Changing a nanobody against a DUF4258 domain-containing protein

Target, a bacterial DUF4258 domain-containing protein: MKCSQYFLSTRQRPDRQAIALEWIEEVVDHPEHRLHQSDGRLRLWARVPQAEGRWLRVVLLEDGETVHNAFFDRSFRP

Starting nanobody: QVQLVESGGGLVQAGGSLRLSCAVSGRTFSTFAMGWFRQAPGKEREFVAGINLNGSSTYVADSAKGRFTISRDNAKNSVYLQMDSLKPEDTALYYCAALETVGIRGIRDPSRYDYWGQGTQVTVSS

Backbone model:
Amino acid sequence: MKCSQYFLSTRQRPDRQAIALEWIEEVVDHPEHRLHQSDGRLRLWARVPQAEGRWLRVVLLEDGETVHNAFFDRSFRP
Amino acid sequence: QVQLVESGGGLVQAGGSLRLSCAVSGRTFSTFAMGWFRQAPGKEREFVAGINLNGSSTYVADSAKGRFTISRDNAKNSVYLQMDSLKPEDTALYYCAALETVGIRGIRDPSRYDYWGQGTQVTVSS
């Protein structure tokens, strides 16, 4: 899994360590929803069964493969 | 509707070259990773080459490394396969395919691709 420097640095935060890398990989492999941002980045969403079905947002860079950000998106309404 | 149309196939002698083209219409081309696959009679479809959304990374099957090059031109909504040093075992029906699922991890897996072309025949004679 390719990761940006921003993702790697923010991953060290305790709240971000609660998001398993395997969950991020699952969202990237099987997104339930997706959106192309105007800057070329991609937003992907899927529910995480292991986290009570919360929506996990993953942001990819414009190459469509480098993970830039991941967090539970409480505001997402599909 | 997303449509993929391959061209550039034909008959070529061993050691020769061909350039396949695939034109994509119906959706924003830059949202697709693209792949080339091939299928010879009596064999399973196999991955040949793939390219990510912006062309910054390419993937080539071991059987084609050093001989085949994939590229894309997002302004022309097209992906290409340059095939050099062709061998009789390269004879196959070549398919262009588009992967809308943005994870590149499935780029080698034909079951992950959302749209397929009709194929263009490449025949390499000795």

The site has an acidic helical stretch around Glu25 and Asp29, strands carrying Arg34, Leu42, Leu44 and Leu60, and an acidic loop from Glu62 to Glu65. The binder's CDR2 faces that loop, while CDR3 reaches the helix and strands. Numbering is sequential along each chain, not by an antibody scheme.

Every structure and outcome here is a model's prediction, not a laboratory measurement. All changes are in the binder, and each variant is compared with the incumbent, the best design so far, initially the starting nanobody.

1. Q: Claim: a variant with isoleucine in place of Leu53, arginine in place of Asn54 and proline in place of Thr101 is predicted to bind about as well as the incumbent. True or false?

A: False; predicted binding is worse. In the incumbent, Leu53 and Asn54 rest against the target's Asp63 loop, and Thr101 against target Pro31. The variant cannot be placed reliably, so no single change can be blamed.

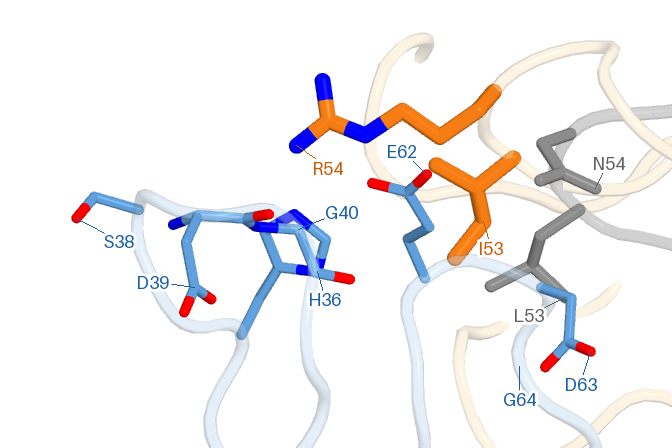
Isoleucine at 53 and arginine at 54 near target Glu62, Asp63 and Gly64, with old side chains gray, new ones orange and target residues blue. In every panel, a dashed line is a polar contact in that particular model; only those that persist from model to model count as bonds in the text.

2. Q: Imagine proline in place of Ala33, serine in place of Asn54 and proline in place of Val102. How does predicted affinity compare with the incumbent's?

A: It is lower. Ala33 makes no lasting contact, Asn54 leans on target Asp63, and Val102 sits on target Leu42, Leu44 and Leu60. The variant's position is uncertain. Proline at 33 might disturb the backbone where CDR1 ends, but that change is not isolated.

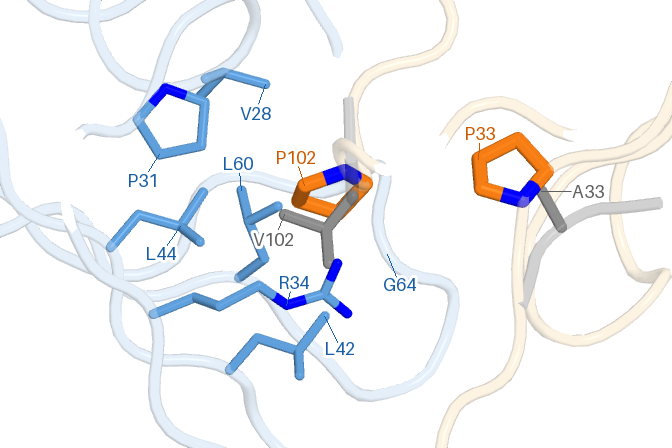
Prolines at 102 and 33, with target Leu42, Leu44 and Leu60.

3. Q: What do asparagine in place of Ser56, threonine in place of Ile104 and asparagine in place of Arg112 do to predicted affinity?

A: They lower it, and no dependable complex emerges. Ser56 only grazes target Asp63, but Ile104 lies against target Glu65 and Arg112 hydrogen-bonds to the backbone of target Asp29. The shorter side chains at 104 and 112 may fail to reach those partners.

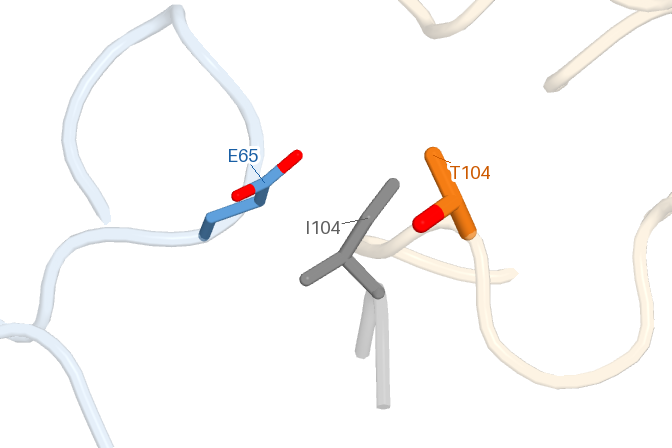
Threonine in place of Ile104, beside target Glu65.

4. Q: Proline in place of Val102, by itself: good or bad for predicted binding?

A: Neither, really; predicted binding holds steady and the incumbent stays. Proline keeps the contacts with target Leu44 and Leu60, and trades Leu42 for Gly64. Its compact, nonpolar ring seems to suit this greasy patch about as well as valine does.

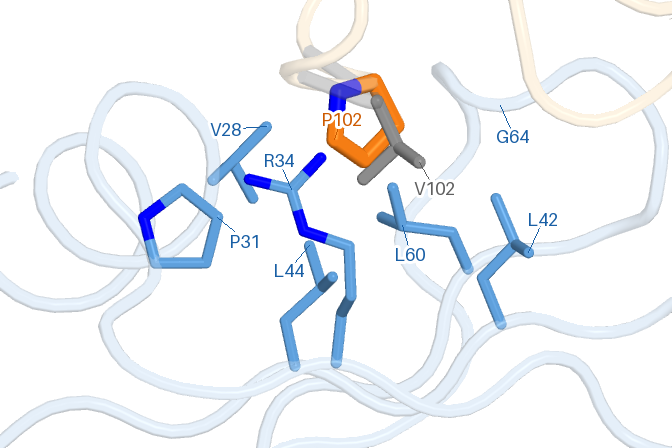
Proline in place of Val102, near target Leu42, Leu44, Leu60 and Gly64.

5. Q: Is a variant with aspartate in place of Glu100 and glycine in place of Arg105 predicted to bind worse than the incumbent?

A: Yes, worse. Glu100 forms a salt bridge with target Arg34, and Arg105 with target Glu25 and Asp29. The model finds no convincing arrangement for the variant. Aspartate keeps its charge whereas glycine discards the whole side chain, so position 105 is the likelier cause.

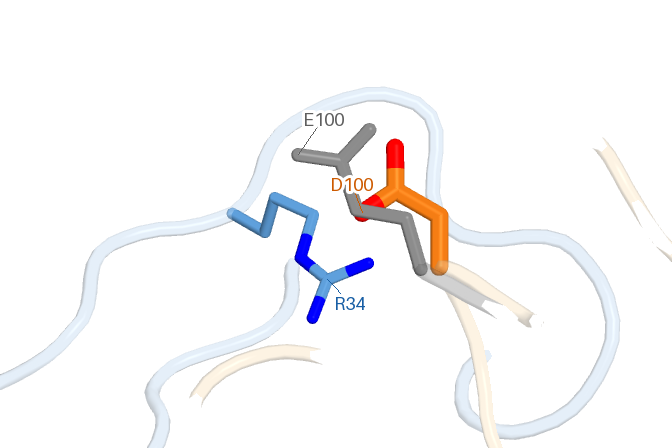
Aspartate in place of Glu100, beside target Arg34.

6. Q: With phenylalanine in place of Tyr59 and proline in place of Val102, which way, if any, does predicted binding move?

A: Upward, and this variant becomes the incumbent. Pro102 again rests on target Leu44, Leu60 and Gly64. Phe59 lacks the hydroxyl that hydrogen-bonded to target Glu65 and makes no steady contact. Since proline alone is neutral, the gain points to phenylalanine, at least alongside Pro102, though the contacts do not explain it.

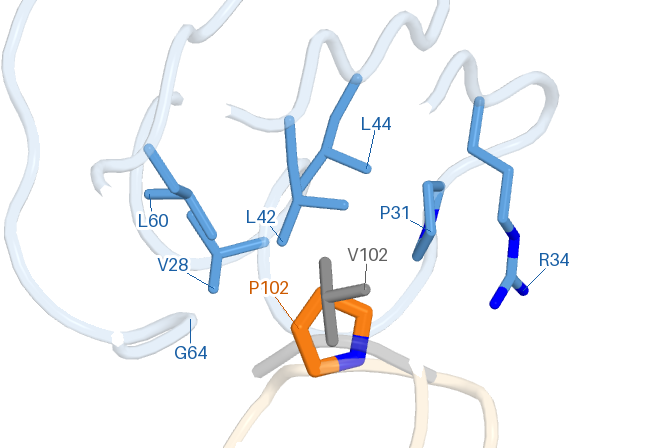
Proline at 102 in this variant, with target Leu44, Leu60 and Gly64.

7. Q: Claim: aspartate in place of both Thr101 and Pro102 leaves predicted binding about equal to the incumbent's. True or false?

A: False; predicted binding is far worse, with no trustworthy placement. Thr101 touches target Pro31, and Pro102 covers target Leu44 and Leu60. Carboxylates here would lie on a nonpolar surface close to target Asp29, so the cost of shedding water and charge repulsion may both contribute.

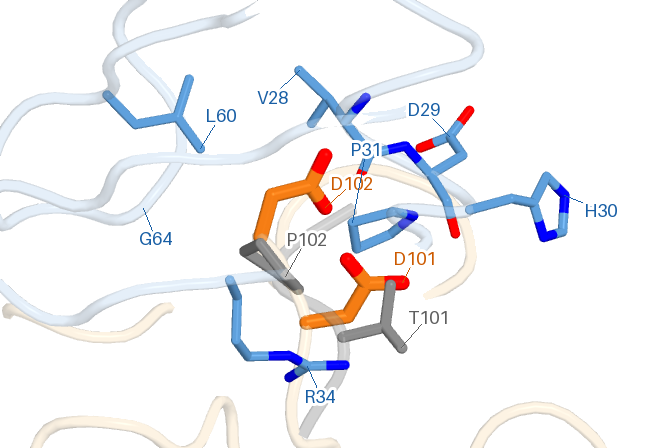
Aspartates at 101 and 102, overlaid on the incumbent's pose near target Asp29, Pro31 and Leu60.

8. Q: Imagine aspartate in place of Ser30, glycine in place of Asn54 and isoleucine in place of Thr101. How does predicted affinity compare?

A: It is much lower. In the incumbent, Ser30 brushes target His36, Asn54 contacts target Asp63, and Thr101 meets target Pro31. Glycine could loosen CDR2 and isoleucine could crowd CDR3, but with the variant's complex unresolved, both are conjecture.

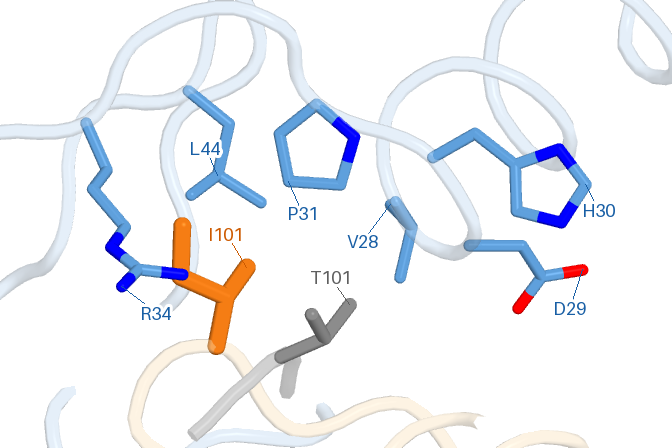
Isoleucine in place of Thr101, near target Asp29, His30 and Pro31.

9. Q: What do tryptophan in place of Leu53 and aspartate in place of Ser57 do to predicted affinity?

A: They lower it sharply, leaving the binder without a clear position. Leu53 fits against target Asp63 and Gly64, with a backbone hydrogen bond to Asp63, while Ser57 hydrogen-bonds to target Lys2 and Glu65. Tryptophan may be too bulky, and aspartate may repel Glu65.

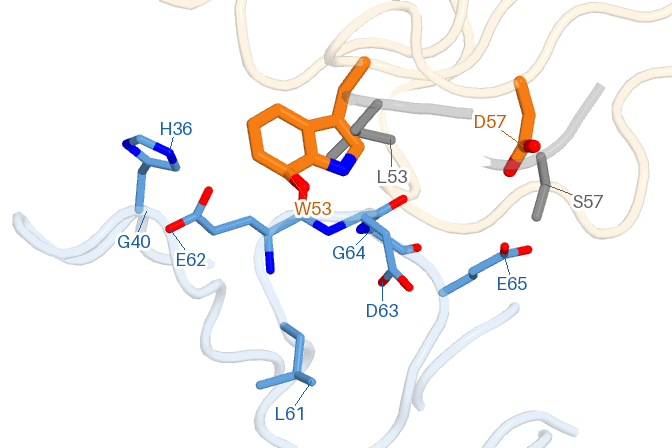
Tryptophan at 53 and aspartate at 57, with target Asp63, Gly64 and Glu65.

10. Q: Threonine in place of Asn54, aspartate in place of Glu100 and alanine in place of Thr101: good or bad for predicted binding?

A: Good; predicted affinity rises, and all three changes enter the incumbent. Thr54 keeps the contact with target Asp63 and adds a hydrogen bond to its backbone. Asp100 forms a salt bridge with target Arg34, where Glu100 in the preceding incumbent has only packing and a backbone hydrogen bond. Ala101 rests on target Asp29 instead of Pro31.

Elsewhere, binder Thr31 leaves target His36 for a backbone hydrogen bond to Arg34, Ser56 bonds to the target's Asp63 backbone, and Arg105 reaches target Glu22, while Leu53 loosens its hold on the loop. The interface seems to resettle, and this variant alone cannot apportion credit.

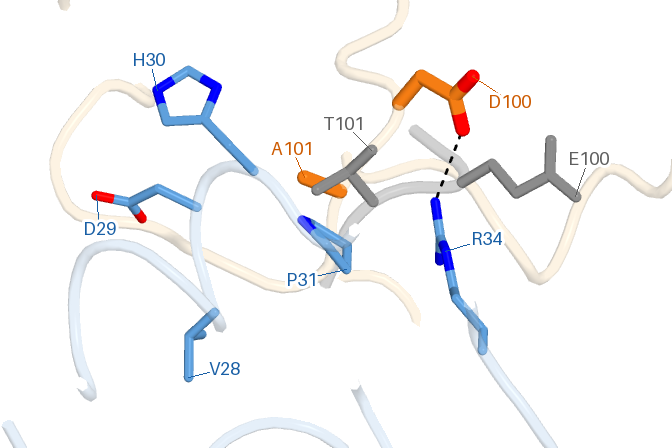
Alanine at 101 and aspartate at 100, with target Asp29, Pro31 and Arg34.

11. Q: Is a variant with arginine in place of Asn52 and glutamate in place of Asp100 predicted to bind worse than the incumbent?

A: Yes, far worse, and its docking is uncertain. Asn52 hydrogen-bonds to target Glu65, and Asp100 pairs with target Arg34. Earlier incumbents accommodate glutamate at 100, so suspicion falls on arginine, which may be too long for this spot despite the acidic surroundings.

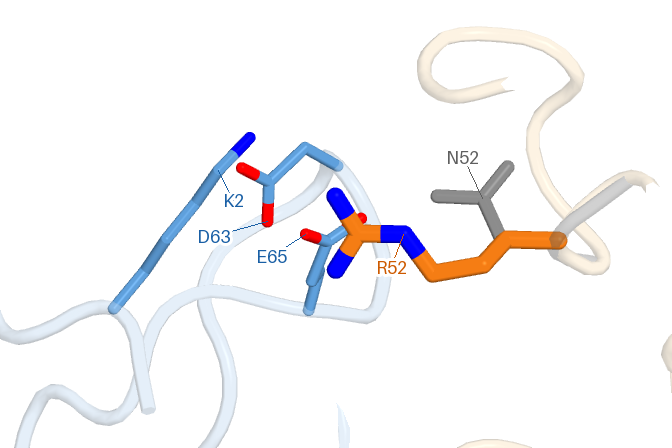
Arginine in place of Asn52, overlaid on the incumbent's pose near target Lys2, Asp63 and Glu65.

12. Q: With asparagine in place of Thr54 as the only change, which way, if any, does predicted binding move?

A: Downward. Asparagine lies against target Glu62 and Asp63 but lacks threonine's hydrogen bond to the Asp63 backbone. Binder Asn52 picks up a bond to that backbone, while Ser56 loses its own and Ala101 leaves target Asp29. This reversal isolates threonine as helpful, probably because its short side chain holds a hydroxyl at the right distance.

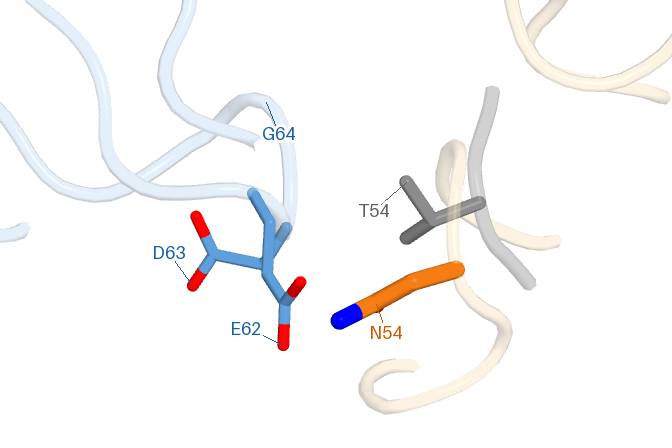
Asparagine in place of Thr54, with target Glu62, Asp63 and Gly64.

13. Q: Claim: leucine in place of Arg105 gives about the same predicted binding as the incumbent. True or false?

A: False; predicted binding is far worse, and the model cannot settle on a complex. Arg105 forms salt bridges with target Glu22, Glu25, Glu26 and Asp29. Leucine offers bulk without charge, so this lone change suggests that the acidic helix needs a positive partner, consistent with the glycine in variant 5.

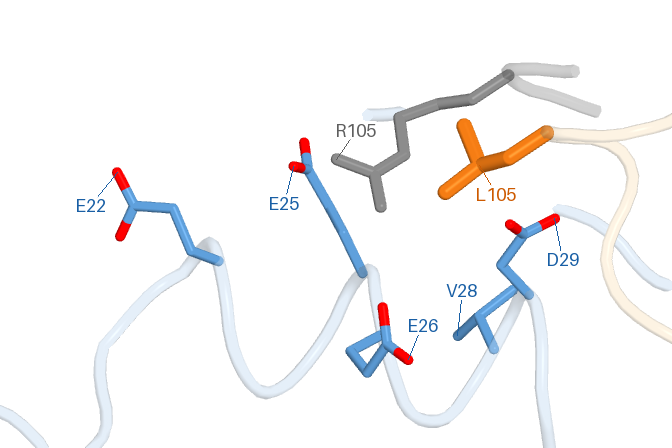
Leucine in place of Arg105, facing target Glu22, Glu25, Glu26 and Asp29.

14. Q: Imagine alanine in place of Leu53, arginine in place of Ser57 and isoleucine in place of Ala101. How does predicted affinity compare?

A: It is much lower, with no reliable binding geometry. Leu53 by now only skims target Leu42 and Gly64, but Ser57 bonds to target Lys2 and Glu65, and Ala101 sits against target Asp29. Larger residues at 57 and 101 may not fit, though neither is tested alone.

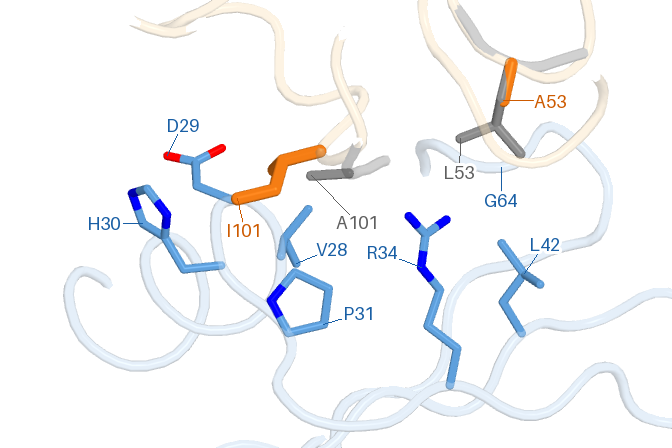
Isoleucine at 101 and alanine at 53, overlaid on the incumbent's pose near target Asp29, Pro31, Leu42 and Gly64.

15. Q: What does valine in place of Ala33 do to predicted affinity?

A: It raises it, and the variant becomes the incumbent. Neither residue makes steady contact with the target. Ser56 and Asp100 even lose backbone-mediated hydrogen bonds, and Arg105 loses its salt bridge to target Glu25. The contacts do not explain the gain; valine may support the binder's loops from within.

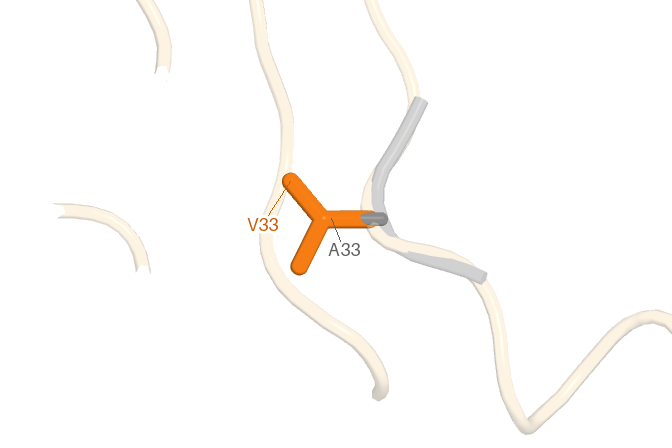
Valine in place of Ala33, with no target residue close enough to draw.

16. Q: Proline in place of Asn52 and leucine in place of Arg112: good or bad for predicted binding?

A: Bad; predicted binding drops steeply and the incumbent stays. Asn52 hydrogen-bonds to target Glu65, and Arg112 to the backbone of target Asp29. The variant has no well-defined placement, but neither new side chain can donate a hydrogen bond, so either loss could matter.

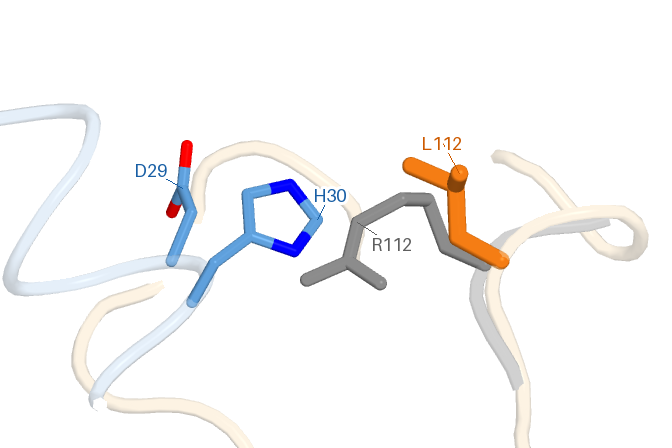
Leucine in place of Arg112, overlaid on the incumbent's pose near target Asp29 and His30.

The best design overall is variant 15, which carries Val33, Thr54, Phe59, Asp100, Ala101 and Pro102. Its interface is modelled with confidence, and it is predicted to bind far better than the starting nanobody.

Final sequence: QVQLVESGGGLVQAGGSLRLSCAVSGRTFSTFVMGWFRQAPGKEREFVAGINLTGSSTFVADSAKGRFTISRDNAKNSVYLQMDSLKPEDTALYYCAALDAPGIRGIRDPSRYDYWGQGTQVTVSS

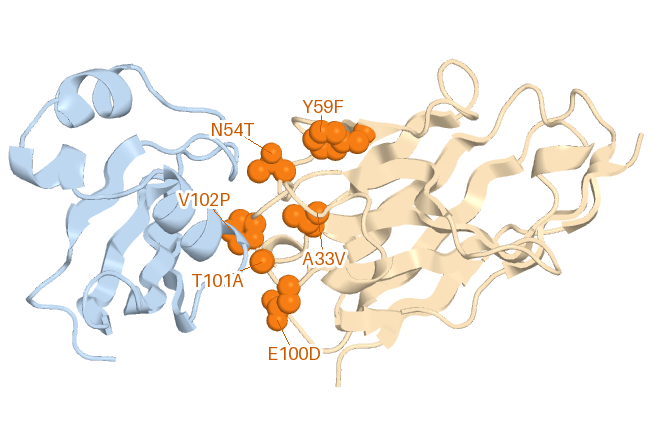
The final complex, with the target pale blue, the binder pale orange and the side chains that differ from the start as orange spheres.

For this target, the predictions favor a CDR3 with arginine at 105 facing the acidic helix and an acidic residue at 100, here aspartate, facing target Arg34. Between them they favor a small residue at 101 and a compact nonpolar one at 102, proline or valine, over target Leu44 and Leu60. The best design also keeps Ile104 against target Glu65 and Arg112 bonded to the target's Asp29 backbone.

In CDR2 they favor short polar side chains: threonine at 54 for the target's Asp63 backbone, asparagine at 52 for target Glu65, and serine at 57 for target Lys2 and Glu65. Valine at 33 and phenylalanine at 59 are preferred without steady target contact.

The clearest thing to avoid is an uncharged replacement for Arg105. On weaker evidence, from combined changes, the predictions also disfavor acids at 101 and 102, bulky residues at 52, 57 or 101, and replacing Leu53 or Arg112.